Designing a nanobody against a plant cupin domain

The site on this target, a seed-plant (S)-ureidoglycine aminohydrolase cupin domain-containing protein, poses a mixed chemical problem. Its strands carry aromatic and aliphatic side chains beside polar backbone groups, and an adjoining loop is acidic. A binder has to cover the oily surface without leaving buried polar groups short of partners.

Target sequence: MNIVIEHNPSSIKLAELGVMSWPKWSCQPGKYALVFEERETCYLVKGKVKVYQKGSSEFVEFGAGDFVIIPKGLSCTWDVSLFIDKHYKFDPPTSL

Starting nanobody sequence: QVQLVESGGGLVQPGGSLRLSCAASGFTFEEYEDLVLGWFRQAPGQGLEAVAAIAGGKSLKYYADSVKGRFTISRDNSKNTLYLQMNSLRAEDTAVYYCAASFDGRFPTPEDFDYWGQGTLVTVSS

This is the structural model for those sequences.
Amino acid sequence: MNIVIEHNPSSIKLAELGVMSWPKWSCQPGKYALVFEERETCYLVKGKVKVYQKGSSEFVEFGAGDFVIIPKGLSCTWDVSLFIDKHYKFDPPTSL
Amino acid sequence: QVQLVESGGGLVQPGGSLRLSCAASGFTFEEYEDLVLGWFRQAPGQGLEAVAAIAGGKSLKYYADSVKGRFTISRDNSKNTLYLQMNSLRAEDTAVYYCAASFDGRFPTPEDFDYWGQGTLVTVSS
Repeated sequence: MNIVIEHNPSSIKLAELGVMSWPKWSCQPGKYALVFEERETCYLVKGKVKVYQKGSSEFVEFGAGDFVIIPKGLSCTWDVSLFIDKHYKFDPPTSL
Repeated sequence: QVQLVESGGGLVQPGGSLRLSCAASGFTFEEYEDLVLGWFRQAPGQGLEAVAAIAGGKSLKYYADSVKGRFTISRDNSKNTLYLQMNSLRAEDTAVYYCAASFDGRFPTPEDFDYWGQGTLVTVSS
């Protein structure tokens, strides 16, 4: 439940942050158990998803045009109803 | 050229553990920010099932519902090797396990992965 969503941020904000240069990520509709080892900031170009925190029936929903911050340590299920296409980054940057 | 080679499969009793390895060559894990590495399995007479994936370097891990809490995906960049630690094994985990790579951030369906290993057999039987 600590997911932060900004709906339809301005193109100026996206450009200032360099969002369209961030790595891309996509997935088909389905249910996915995900563990976020680091905080992810992302912007969805396409998609629609309900995110359930582990052990809860409550969800957060977001989709195309949403700027989303996913907290470090979240264990969740992504119930994807529309193909997701997004730009993302992790903070700290990916530990390769 | 990209190659993925799995090892570590074998016969194990229910409740046991195995660790699968996937040695990669032709690229290094650190070269590609969009690299996704995954494990898939195919049981006799069944389709290919996604088991786990690791993306965003080590920052994002995916698990199938059937294995979460029992299996752990990890990668070792210094050894260019992907791992799957499989604990609390059950008969339904019997399958050929495949390592796979996607270089454009797509997962977890089989169609999202461009390069595949040859597979390693895991048999869980008493």

All structures and effects on binding described here are computed predictions, not laboratory measurements. Numbering runs sequentially along each chain and follows no antibody scheme.

At the start, binder S59 and K61 in CDR2 and framework Y63 pair their backbones with target E37, V35 and A33. Binder L60 and Y62 rest on hydrophobic side chains, CDR3 meets target W25, S26 and Y32, and CDR1 touches target P23. Each step edits the best design so far, called the reference, and edits always name binder residues.

1. Problem: Does S59G, in CDR2, bring about stronger binding than that of the starting design? Solution: Yes, stronger binding is predicted. Glycine keeps the backbone hydrogen bond to target E37 but gives up serine's packing against target E38 and F90, while binder R106 gains a hydrogen bond to target S26. The serine hydroxyl may suit this spot poorly, although the new bond could also contribute. This variant becomes the reference.

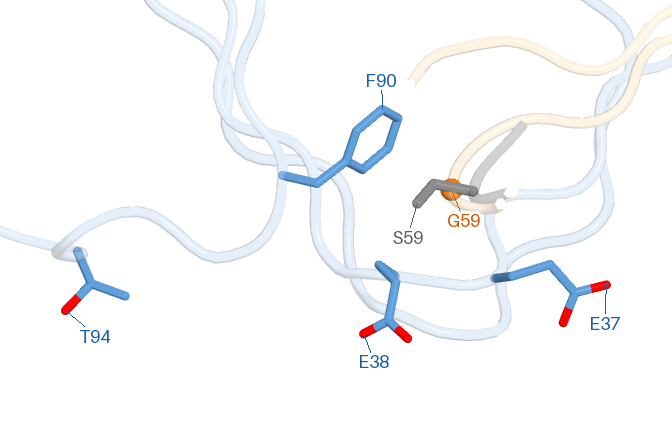
S59G beside target E37, E38, F90 and T94, with the old side chain gray, the new one orange and target residues blue. Each close-up shows one of several predicted models, with close polar atoms joined by dashes; the text counts only contacts that most of the models share.

2. Problem: Is K61R, in CDR2, harmful or helpful? Solution: Neither, apparently, as predicted binding is about the same. Like lysine, arginine pairs its backbone with target V35, lies against target E37 and forms a salt bridge with it. Either long, positive side chain seems to serve. The reference keeps K61.

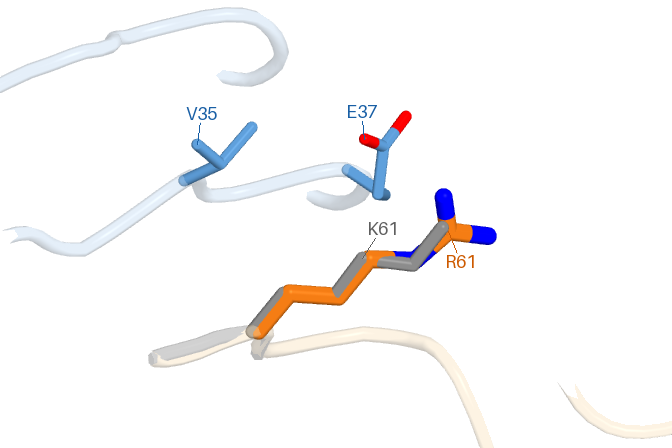
K61R with target V35 and E37.

3. Problem: Does Y62W, in CDR2, compromise binding relative to the reference? Solution: Yes, it compromises predicted binding. Tyrosine rests against target Y32 and L34, whereas the tryptophan variant cannot be placed reliably. The double ring may be too large for this surface, and Y62 stays.

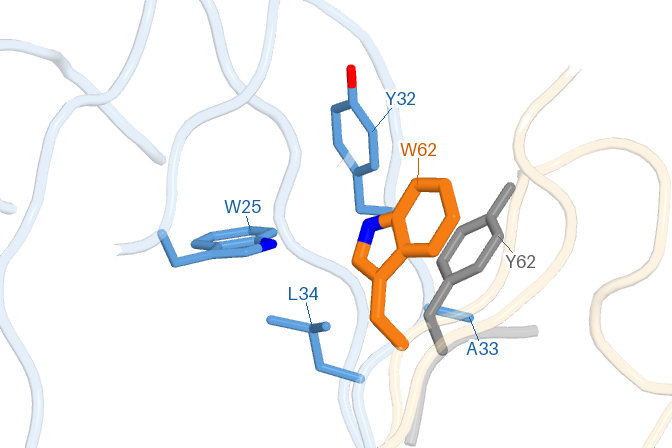
Y62W with target W25, Y32, A33 and L34.

4. Problem: Does G56I, in CDR2, affect how the nanobody binds the target? Solution: It seems to: modelled binding weakens sharply. Glycine only grazes target Y88 and F90, and with isoleucine the binder's position becomes uncertain. A branched side chain may lack room here or disfavor the loop's shape. G56 stays.

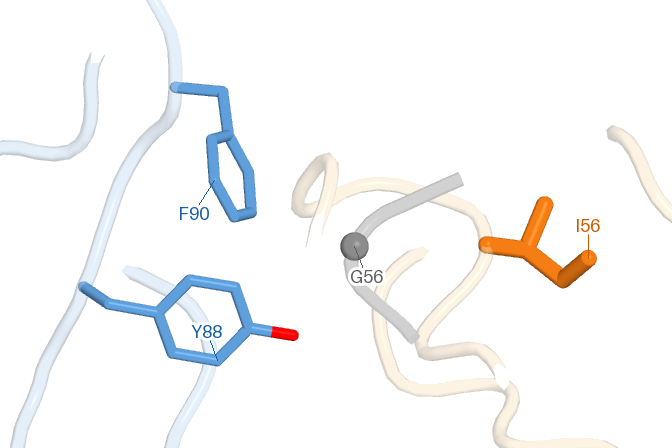
G56I laid onto the earlier design's pose, near target Y88 and F90.

5. Problem: Is Y62F in CDR2 with T109L in CDR3 a neutral change as far as binding goes? Solution: No, it is predicted to be beneficial. Phenylalanine keeps the contacts with target Y32 and L34 without a hydroxyl, and leucine reaches target Q28, where threonine has no lasting partner. Binder L60 also picks up packing against target W25, while binder R106 loses its hydrogen bond to target S26. Better nonpolar packing is a plausible cause, but neither edit can be credited alone. Both enter the reference.

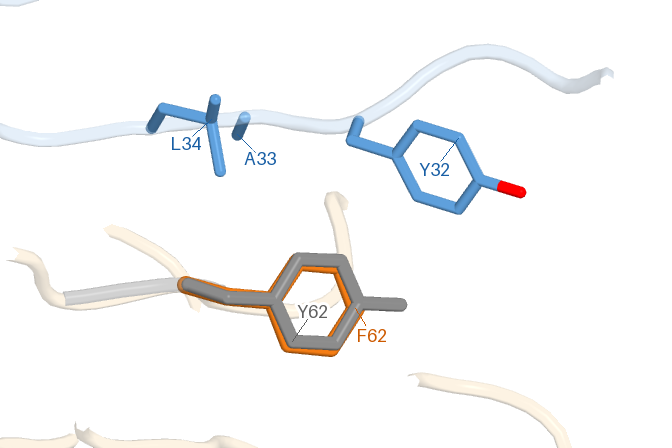
Y62F with target Y32, A33 and L34.

6. Problem: Do E30D in CDR1, G59A in CDR2 and S102N in CDR3 give stronger binding than the reference? Solution: Yes, the prediction is for stronger binding. Alanine retains the backbone bond to target E37 and adds packing against target E38, F90 and T94. Aspartate brushes target S95 and L96, where glutamate has no stable contact, and neither residue at binder position 102 engages the target steadily. Binder E33 gains a backbone hydrogen bond to target Y88. Alanine's methyl group may fill a small space, though its effect is not isolated. All three edits are carried forward.

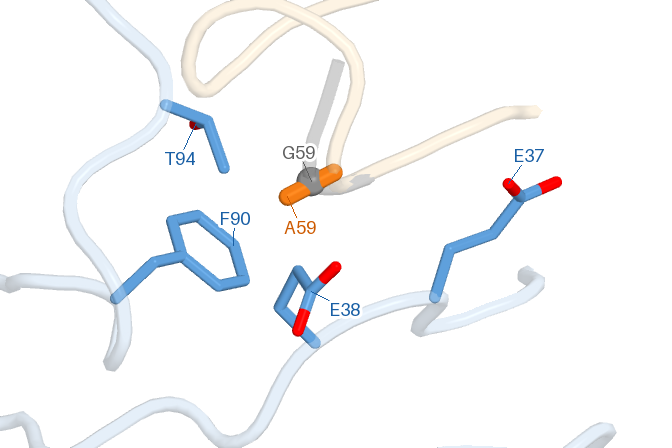
G59A with target E37, E38, F90 and T94.

7. Problem: Is L60Y, in CDR2, harmful or helpful? Solution: Very harmful, according to the prediction. Leucine sits among target W25, L34 and F36. Tyrosine leaves target L34, reaches target E40, K86, Y88 and F90, and hydrogen-bonds to that glutamate and lysine. However, binder A59 and K61 lose their backbone bonds to target E37 and V35, and the alanine leaves target E38. The larger ring probably displaces the paired backbone, a cost its new contacts do not repay. L60 stays.

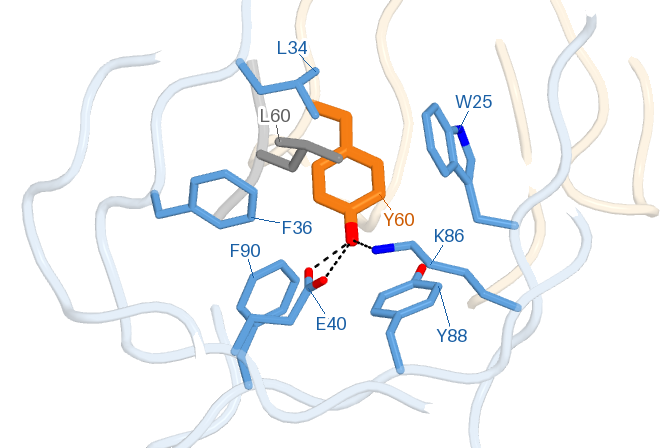
L60Y among target W25, L34, F36, E40, K86, Y88 and F90.

8. Problem: Does G57R, in CDR2, compromise binding? Solution: Yes, computed binding suffers greatly. Glycine lightly touches target T94 and S95, while arginine lies against target F90. That contact does not explain the loss, but the loop may need glycine's small size or backbone freedom. G57 stays.

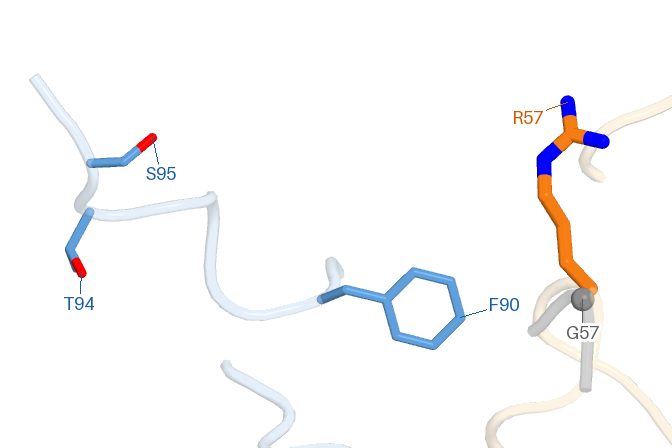
G57R with target F90, T94 and S95.

9. Problem: Do the CDR2 edits G56D, A59L and L60V affect binding? Solution: They seem to: predicted binding is much weaker. In the reference, glycine's backbone bonds to target T94, alanine pairs with target E37, and leucine covers target W25, L34 and F36. The variant has no dependable placement, so crowding at 56 or 59 and lost reach at 60 remain guesses. None of the edits is kept.

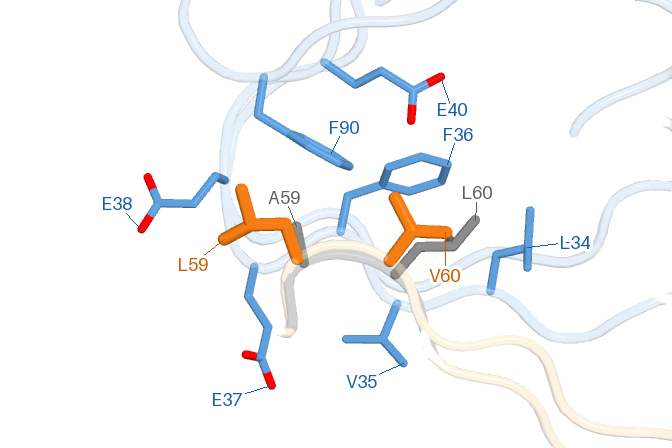
A59L and L60V with target L34 through E38, E40 and F90.

10. Problem: Is the combination of E33W in CDR1, K61I in CDR2 and R106Q in CDR3 neutral for binding? Solution: No, it is predicted to be highly detrimental. Isoleucine keeps the backbone bond to target V35 but loses the packing and salt bridge with target E37. Tryptophan trades target P23 and Y88 for target L96, which binder D30 now also rests against. Glutamine turns a faint contact with target S26 into a hydrogen bond. Meanwhile, binder D34 and G105 lose their bonds to target K24 and S26, and binder K68 leaves target A33. The missing charge pair may matter, but it is one of several losses. The reference is unchanged.

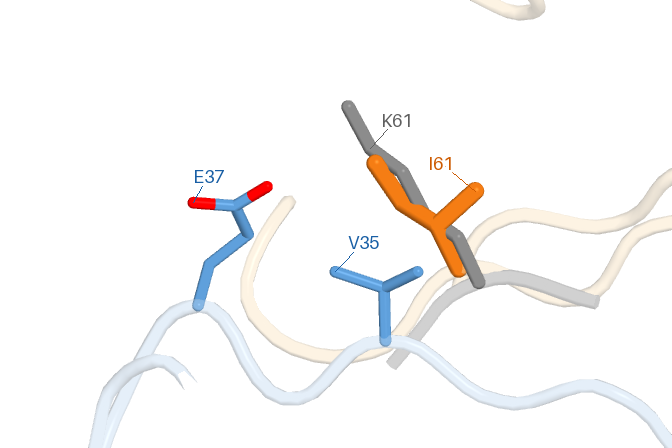
K61I with target V35 and E37.

11. Problem: Do E33W in CDR1, G56I in CDR2 and G105E in CDR3 bring about stronger binding? Solution: No, modelled binding weakens greatly. The original residues make backbone hydrogen bonds to target Y88, T94 and S26, respectively, and the variant's contacts are too uncertain to read. G56I, damaging alone in step 4, could suffice, so the other edits cannot be judged separately. None is retained.

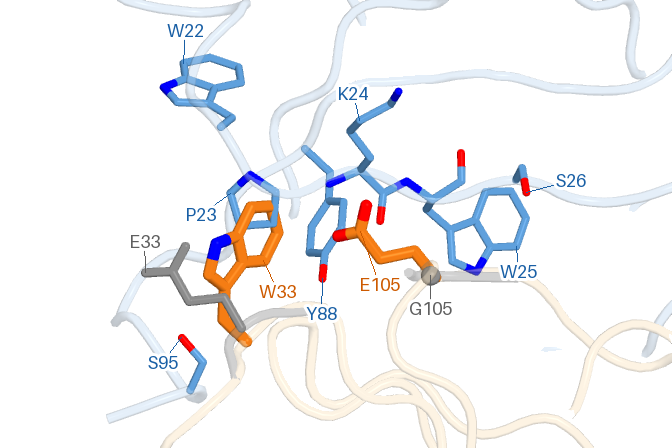
G105E and E33W laid onto the earlier design's pose, near target W22 through S26, Y88 and S95.

12. Problem: Are K58S and L60V in CDR2, with F107M in CDR3, harmful or helpful? Solution: Harmful, the prediction suggests. Valine keeps target F36 and gains F90 but loses W25 and L34. Methionine holds target W25 and the backbone bond to target S26, yet it too loses target L34. Lysine skims target E37 and T94, and serine only the former. Thinner cover of the hydrophobic patch is a likely cause. The reference stands.

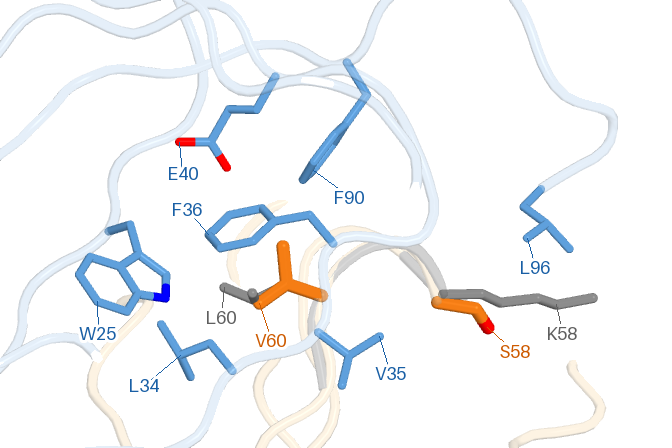
L60V and K58S with target residues including W25, L34, F36 and F90.

13. Problem: Does F107I, in CDR3, compromise binding relative to the reference? Solution: Yes, the predicted loss is large. Phenylalanine lies against target W25 and L34 and pairs its backbone with target S26. Isoleucine keeps only the contact with target W25. A shorter, branched side chain apparently cannot span the patch and hold the backbone in place. F107 stays.

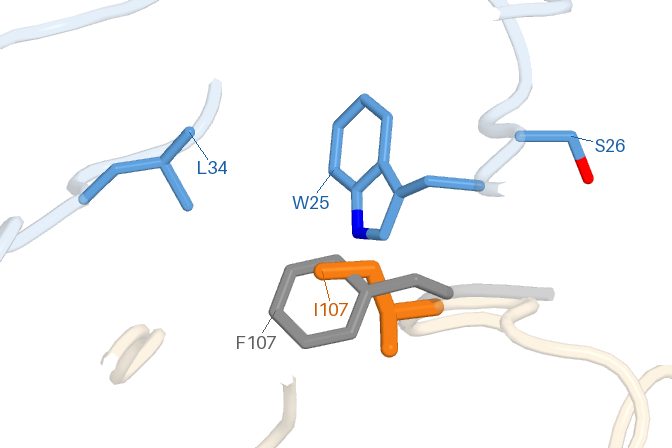
F107I with target W25, S26 and L34.

14. Problem: Does F62D, in CDR2, affect how the nanobody binds? Solution: It seems to: expected binding falls steeply. The phenyl ring covers target Y32 and L34, and the aspartate variant finds no trustworthy arrangement. Burying a short, charged group on this oily surface is probably costly. F62 stays.

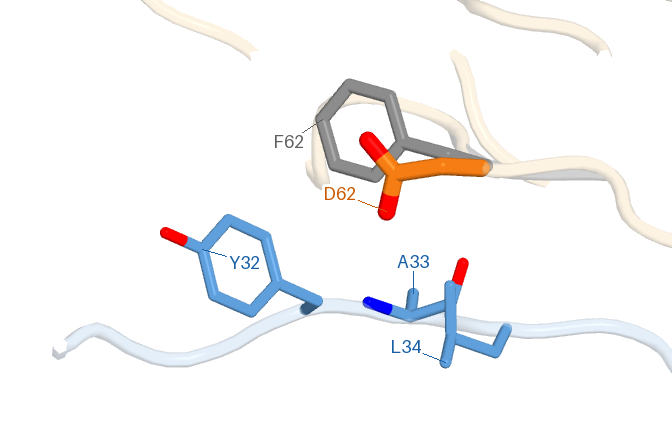
F62D with target Y32, A33 and L34.

15. Problem: Is L60I in CDR2, with P108W and L109Y in CDR3, a neutral change? Solution: No, it is strongly detrimental to computed binding. In the reference, binder L60 meets target W25, L34 and F36, binder P108 meets target Y32, and binder L109 meets target Q28. The variant's position is unresolved. Altered branching, lost proline rigidity or added bulk could each be responsible. None of the edits is kept.

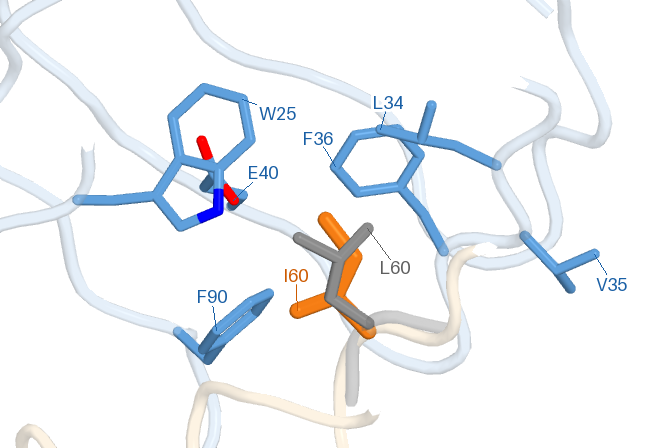
L60I with target W25, L34, V35, F36, E40 and F90.

16. Problem: Does K58G, in CDR2, bring about stronger binding than that of the reference? Solution: Yes, modelled binding is stronger. Lysine only skims target E37 and T94, and glycine keeps a faint touch on the former. Binder D30 now settles against target L96. The local contacts explain little, so the benefit may come indirectly from a more relaxed turn. K58G joins the reference.

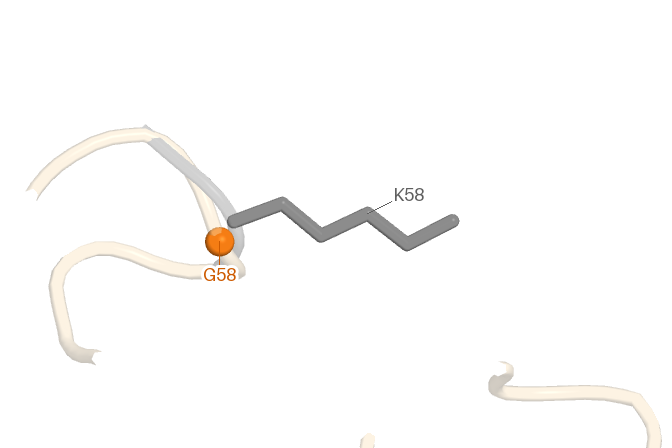
K58G, with no target residue close enough to be drawn.

17. Problem: Is F107W, in CDR3, harmful or helpful? Solution: Harmful, apparently, and by a wide predicted margin. Tryptophan keeps target W25 and L34 and adds target C27 and Y32. It hydrogen-bonds to the backbone of target S26, but phenylalanine's backbone-to-backbone pairing there is gone. As with isoleucine, a different shape may pull the loop out of register. F107 stays.

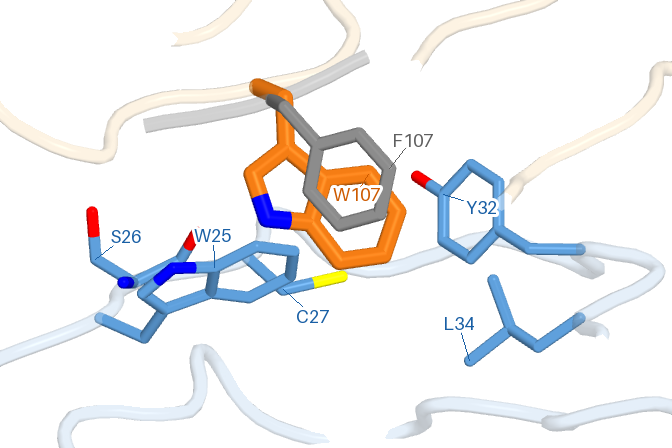
F107W with target W25, S26, C27, Y32 and L34.

The best design overall is the variant from step 16, which differs from the start by E30D, K58G, S59A, Y62F, S102N and T109L. It is predicted to bind far better than the start, and its interface is modelled with confidence.

Final nanobody sequence: QVQLVESGGGLVQPGGSLRLSCAASGFTFDEYEDLVLGWFRQAPGQGLEAVAAIAGGGALKFYADSVKGRFTISRDNSKNTLYLQMNSLRAEDTAVYYCAANFDGRFPLPEDFDYWGQGTLVTVSS

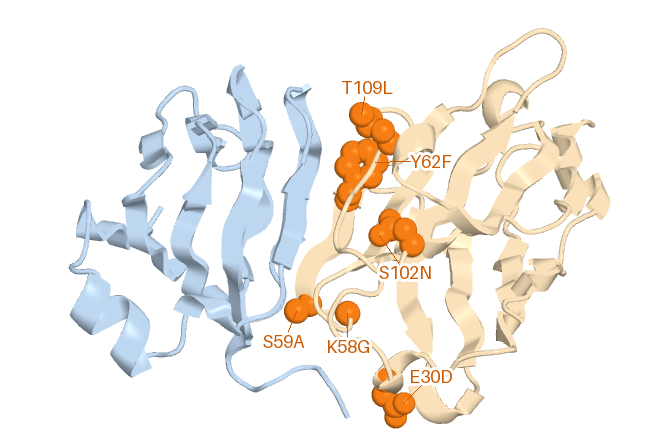
The whole final complex, with the target pale blue, the binder pale orange and side chains that differ from the start as orange spheres.

The predictions favor a binder that preserves backbone pairing: binder A59, K61 and Y63 with target E37, V35 and A33, and binder G105 and F107 with target S26. Over the hydrophobic patch of target W25, Y32, L34 and F36, they favor binder leucine at 60, a single aromatic ring at 62 and phenylalanine at 107. Binder position 61 suits lysine or arginine opposite target E37. The CDR2 turn does best with small residues, namely glycine at 56 to 58 and alanine or glycine at 59. Binder D30, E33, D34, P108 and L109 supply surrounding contacts whose separate worth is untested.

The predictions disfavor bulk at binder positions 56 and 57, tyrosine at 60, tryptophan at 62 or 107, aspartate at 62 and isoleucine at 107. Above all, they argue against adding side-chain contacts at the expense of backbone pairing.